# Editing a minibinder against a bacterial toxin

The surface covered on this bacterial toxin combined a helical patch, rich in aromatic side chains, with neighbouring loops bearing histidine, arginine and methionine. A helical minibinder of 93 residues lay across both.

Target sequence: MAHFRIKATARSDLKGIAKFTEKTWGREQRNKYLAEFDQAFQRLAENNALGKTCDHIRAGYRGFPVGSHLVFYKIGNRDQIEIIRVLHKRMDVSSRRLKE

Starting binder: GPVDVKKIEKALEKVESQYSEEEMRAFAKLGERMLRAVRKAGAKTREEARKVIVAAFRAWVARNGLSKKDAQEYANAFQALEEAVLRIVFDDQ

The two are predicted to dock like this:
């Protein structure tokens, strides 16, 4: 089974995502979204080149989209991956009129 | 009233660098709606008010055709609004 490591910064990001999702949508939705992140981390561990390079932010880092978030990771020793951050990506809301 | 609107707008300054002017205007109106909903519900505790605030946010997400995952983009705005509304109702009296 391929392995990955989650850095403390990414663990904190995931905790915030989980807390917000549970607060707004409940435990079932939180568990579903967290499972999607876990599945993505496993995919990245099995094929570490799936994410796009992010050299403009930090050399050696890659990004991979999961739902409305971007998983930020790097490839470490023995091609294992380290999950660095999980950041929500901005929707392009300039093309959308938000209702009151 | 006008004092409450100013307090909501002040709280949103914390996140103004993350959002467009159009988004910021929408958040201000959402905050006003949240405040009205909390007062109409007669919430006596922060927990009761928070449930009303969350319900208003869910309705706003639905009105804008946003998925639950896409609503994550507005987590910081939601937090600012929730804090402001709770402060107005329970702390600024």

All structures were computed, and every verdict on binding came from a predicted score for the interface, with nothing measured. Each variant was made from the best design so far, called the reference, and compared with it.

## K69A

Lys69, in binder helix 4, rested against target Tyr33 and formed a salt bridge with Glu36. The alanine variant was level with the reference by the score and was not kept. Ala69 still touched Tyr33 and gained a backbone hydrogen bond to target His88, suggesting that the salt bridge was dispensable.

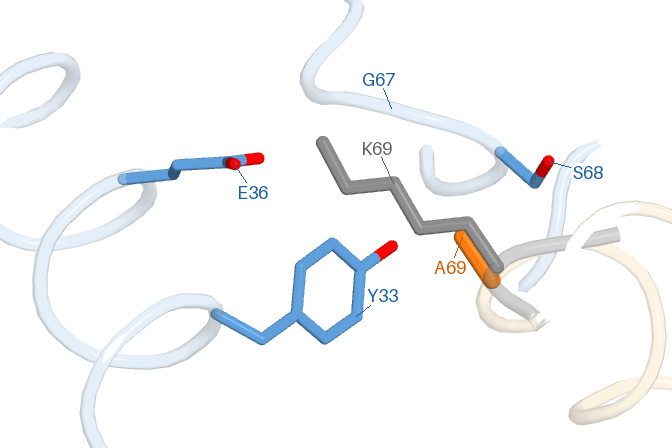
K69A beside target Tyr33, Glu36, Gly67 and Ser68, with the old side chain gray, the new one orange and target residues blue. These views use one predicted model apiece and draw its polar contacts as dashes; the discussion ignores those that don't recur across predictions.

## E22R

Glu22, in binder helix 2, only grazed target Arg96, Arg97 and Leu98. Reversing its charge left the score about the same, and the reference stood. Arg22 merely brushed target Ser94, so the position was probably too peripheral for charge to matter.

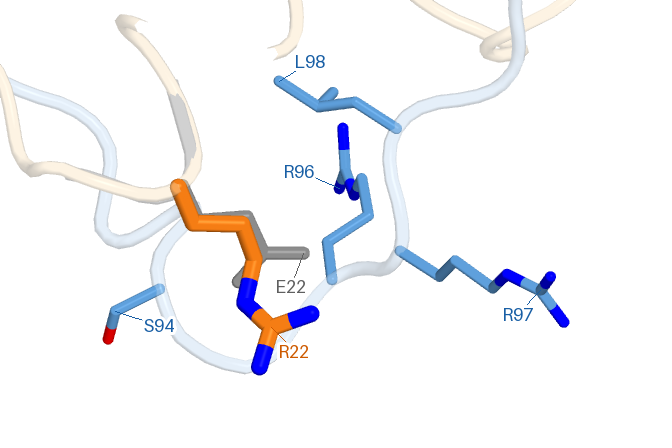
E22R with target Ser94, Arg96, Arg97 and Leu98.

## E23W/Q72M/F78L

Binder Glu23 paired with target Arg90 and touched Val93 and Leu98. In helix 4, Gln72 sat against target Ile17, Phe20 and His69 and hydrogen-bonded to Thr21, while Phe78 met target Phe20 and Lys23.

The combination was inferior by the score and was dropped. Trp23 found no lasting partner, Leu78 hardly reached the target, and Met72 added contact with target His88 but lacked the Thr21 bond. Lost polar pairings and looser packing may both have contributed, though no edit was isolated.

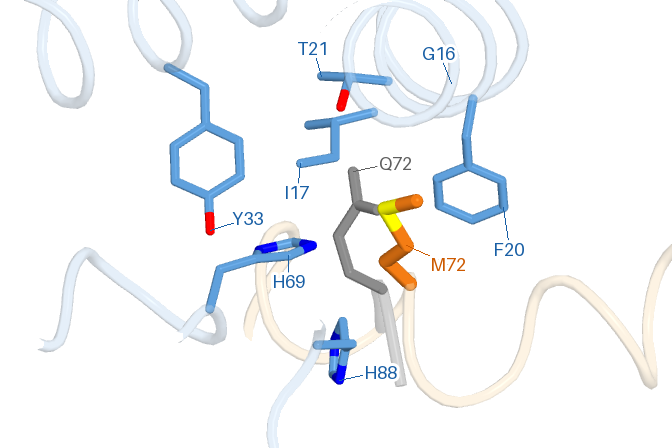
Q72M among target residues including Ile17, Phe20, Thr21, His69 and His88.

## A71L

Ala71, in binder helix 4, lightly touched target Phe20 and Trp25. With leucine there, the design was far inferior by the score and was discarded. No reliable binding arrangement emerged, plausibly because the space beside those rings could take little more than a methyl group.

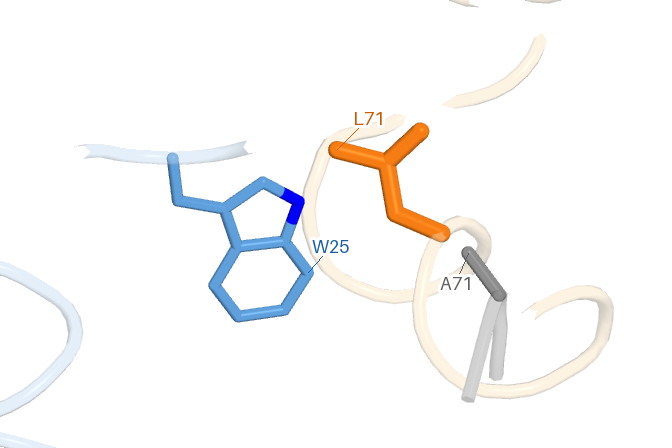
A71L next to target Trp25.

## K68Q

Binder Lys68, in the loop before helix 4, lay against target Trp25 and Gln29. Glutamine scored on a par with it, so lysine stayed. Gln68 kept both contacts, which suggested that they did not require a positive charge.

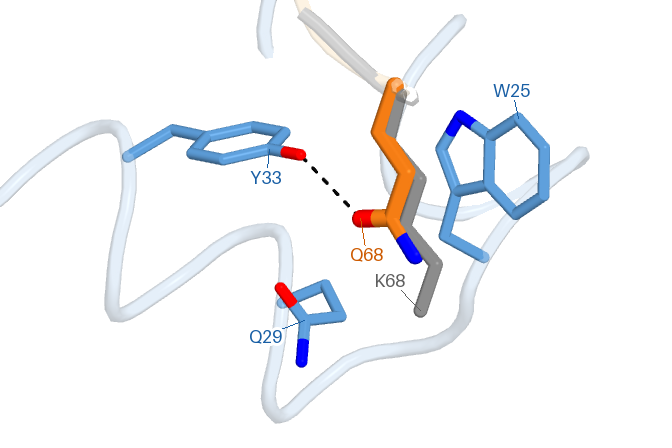
K68Q with target Trp25, Gln29 and Tyr33.

## E82D

Glu82, in binder helix 4, made a salt bridge with target Lys23. By the score, the shorter acid was inferior, and it was not retained. Asp82 preserved the bridge, but the binder shifted, and helix 2 lost contacts with target Val93, Leu98 and Glu100. Holding the same partner with one less methylene may have pulled the binder out of position.

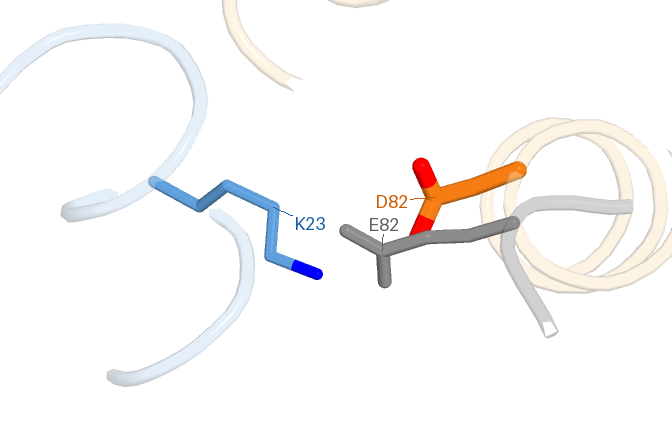
E82D beside target Lys23.

## Y19F

Tyr19, in a binder loop, made only glancing contact with target Arg90. Removing its hydroxyl gave a comparable score and left the reference in place. Phe19 had no persistent contact, consistent with a minor role for this position.

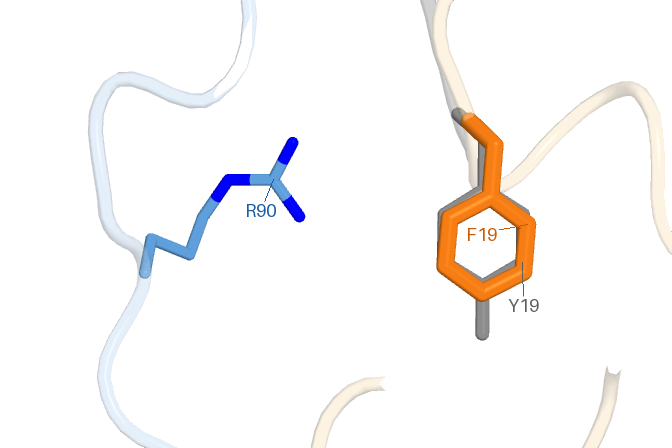
Y19F with target Arg90.

## V54A/F57Y/Q72F

In binder helix 3, Val54 touched target Thr24, and Phe57 touched Phe20 and Thr24. Binder Gln72 held its hydrogen bond to target Thr21 amid Ile17, Phe20 and His69.

This variant proved far inferior by the score and was set aside. It could not be placed on the target with confidence. A rigid ring at 72 might have crowded a partly polar site, but either other edit could have been responsible.

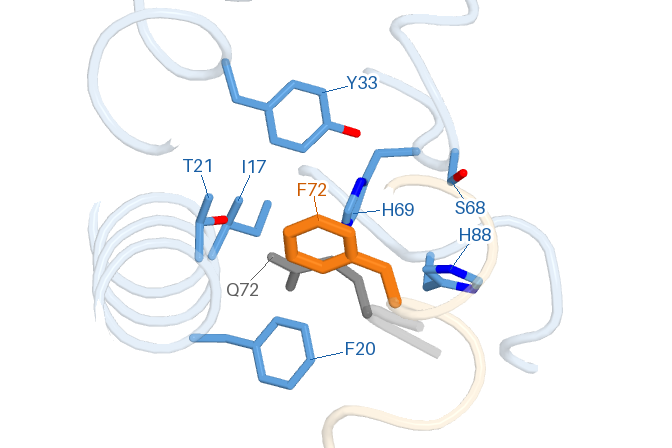
Q72F among target residues including Ile17, Phe20, Thr21 and His69.

## K69N

Asparagine replaced binder Lys69, the partner of target Tyr33 and Glu36. The score hardly moved, and the edit was not adopted. Asn69 kept the Tyr33 contact and made a backbone hydrogen bond to target Ser68. As with alanine, losing the salt bridge appeared to cost little.

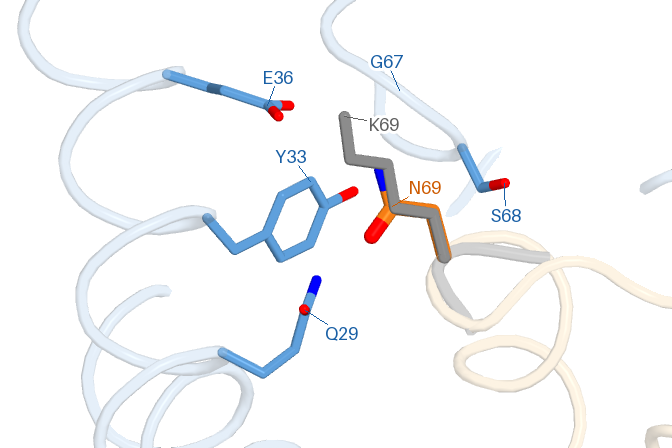
K69N with target Gln29, Tyr33, Glu36, Gly67 and Ser68.

## V54I/Q72N/F78M

These binder positions all faced the helical patch: Val54 met target Thr24, Phe78 met Phe20 and Lys23, and Gln72 met Ile17, Phe20, Thr21 and nearby His69.

Together the edits were superior by the score, and this variant became the reference. Ile54 now reached target Lys23 and Met78 stayed on Phe20, while Asn72 gave up Ile17 but kept the Thr21 hydrogen bond. Binder Asn64 and Lys68 gained backbone hydrogen bonds to target Arg96 and Trp25, respectively. Repacking around a preserved polar contact may have seated the binder better, although the credit belonged to the set.

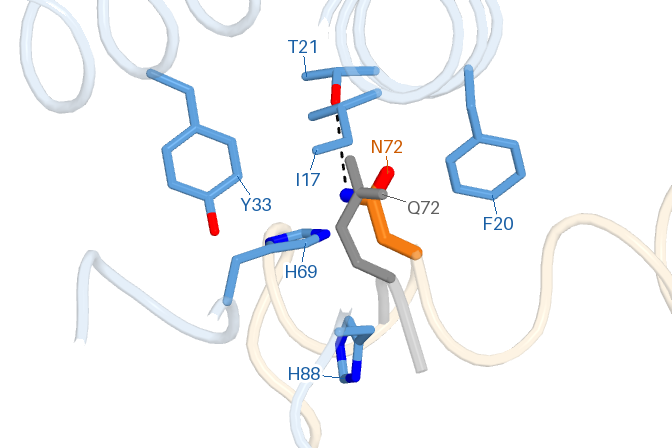
Q72N with target Ile17, Phe20, Thr21, Tyr33, His69 and His88.

## N76D

Asn76, in binder helix 4, had no stable contact with the target. The aspartate variant roughly tied with the reference and was not carried forward. Asp76 also lacked a partner, and hydrogen bonds lost elsewhere, including binder Asn72 to target Thr21, brought no evident penalty.

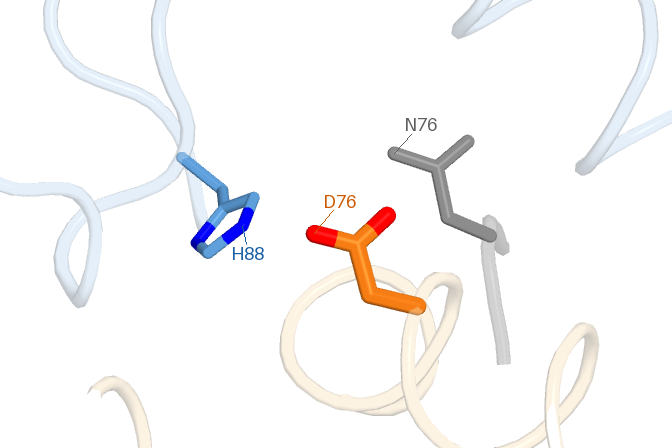
N76D with target His88.

## E73Y

Glu73, in binder helix 4, lay against target His88 and Arg90, hydrogen-bonding to the first and forming a salt bridge with the second. Tyrosine was superior by the score and entered the reference.

Tyr73 nestled against target His88 and Met91, with a backbone hydrogen bond to His88, and binder Tyr74 also reached Met91. Aromatic packing on this loop probably outweighed the loss of the Arg90 salt bridges from binder positions 73 and 23.

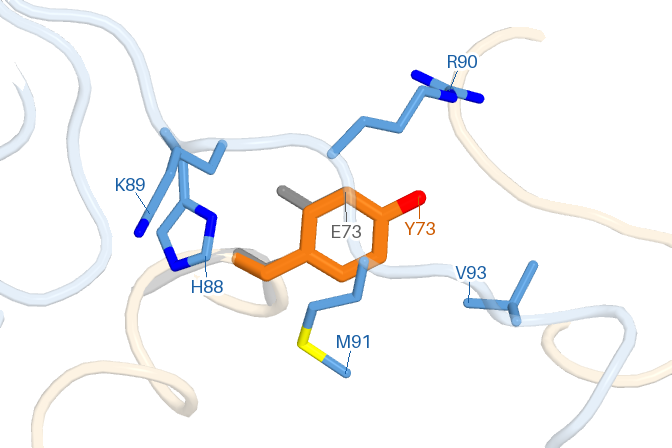
E73Y beside target His88, Lys89, Arg90, Met91 and Val93.

## A71W

Binder Ala71 now sat directly against target Trp25. Putting tryptophan there gave a design far inferior by the score, so alanine remained. As with leucine, no dependable complex was predicted, strengthening the inference that this position had no room for bulk.

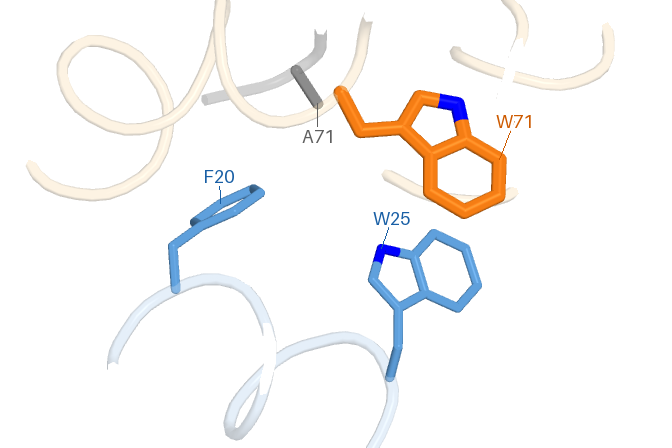
A71W with target Phe20 and Trp25.

## D70E

Asp70, in binder helix 4, touched target Met91 and made side-chain and backbone hydrogen bonds to Ser68. Glutamate was about equal by the score and was passed over. Glu70 retained only the Met91 contact, but a new backbone hydrogen bond from binder Lys69 to target Ser68 may have compensated.

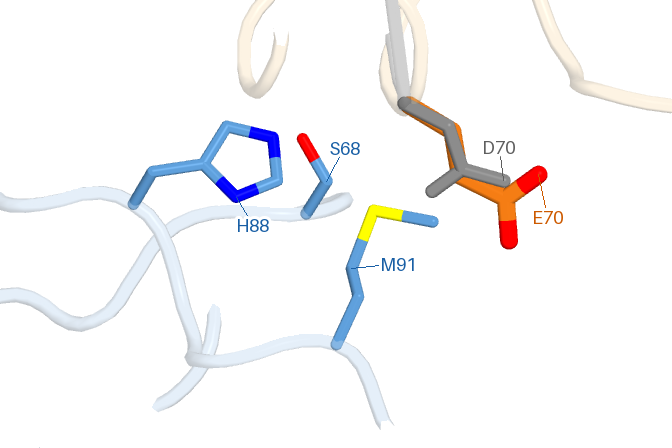
D70E with target Ser68, His88 and Met91.

## N76D

Binder Asn76, still without a regular target partner, was changed to aspartate in the reference containing Tyr73. The result was superior by the score and became the reference.

Asp76 itself made no lasting contact. Binder Glu23 regained its salt bridge with target Arg90, and Tyr74 hydrogen-bonded to that arginine, while helix 2 lost packing against target Val93 and Leu98. Extra negative charge might have suited the basic loop, but the contacts did not clearly explain why the edit helped only in this background.

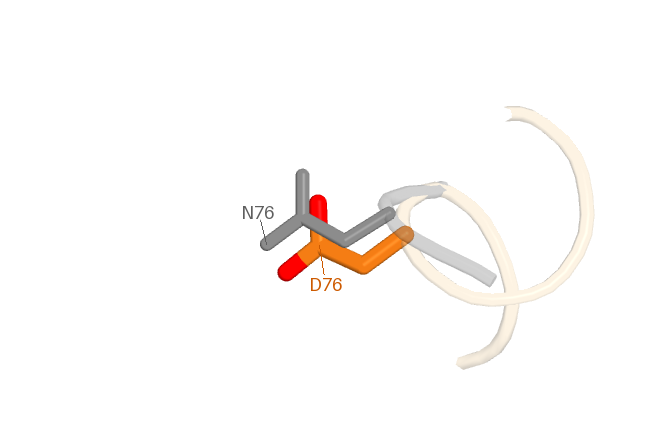
N76D, with no target residue close enough to be drawn.

## K68V

Binder Lys68 leaned on target Trp25 and Gln29 and made a backbone hydrogen bond to Trp25. Valine came out inferior by the score and was rejected. Val68 still touched Trp25 but lost the hydrogen bond and the Gln29 contact. A short, branched side chain probably lacked the reach and flexibility shared by lysine and glutamine.

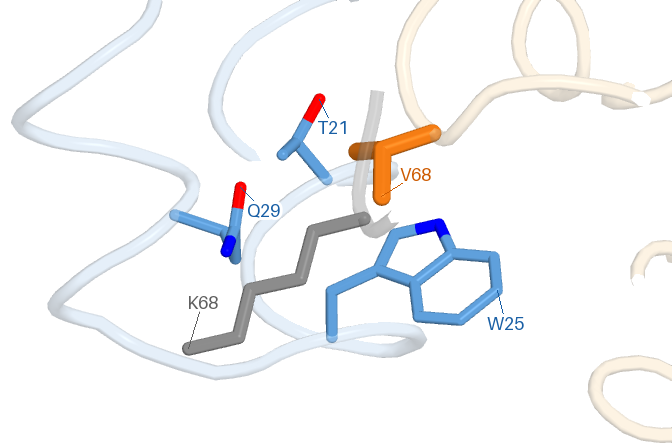
K68V with target Thr21, Trp25 and Gln29.

## V54I/Q72N/E73Y/N76D/F78M

The best design carried these five edits. It was far superior to the start by the score, and its interface was predicted with confidence.

Final binder: GPVDVKKIEKALEKVESQYSEEEMRAFAKLGERMLRAVRKAGAKTREEARKVIIAAFRAWVARNGLSKKDANYYADAMQALEEAVLRIVFDDQ

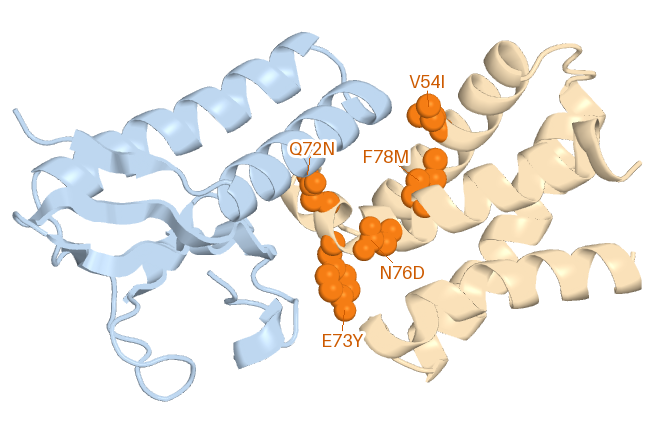
The whole final complex, with the target pale blue, the binder pale orange and side chains that differ from the start as orange spheres.

## What the predictions favored

Binder helix 4 carried most of the modelled interface, supported by helix 3. On the target's helical patch, the predictions favored hydrophobic side chains at binder positions 54, 57, 75 and 78 against Phe20, Lys23 and Thr24, with an amide at 72 bonding to Thr21. They also preferred alanine at 71 and a long, flexible residue at 68 beside target Trp25, plus glutamate at 82 to reach Lys23.

At the target loop spanning His88 to Met91, they favored binder Tyr73, with Glu23 and Tyr74 engaging target Arg90. Binder Asp76 helped only once Tyr73 was present. Positions 19, 22, 69 and 70 tolerated the edits tried without gaining from them.

The changes to avoid were bulk at 71, valine at 68 and a shorter acid at 82. Nonpolar residues at 72 were also suspect, although they were only tested alongside other edits.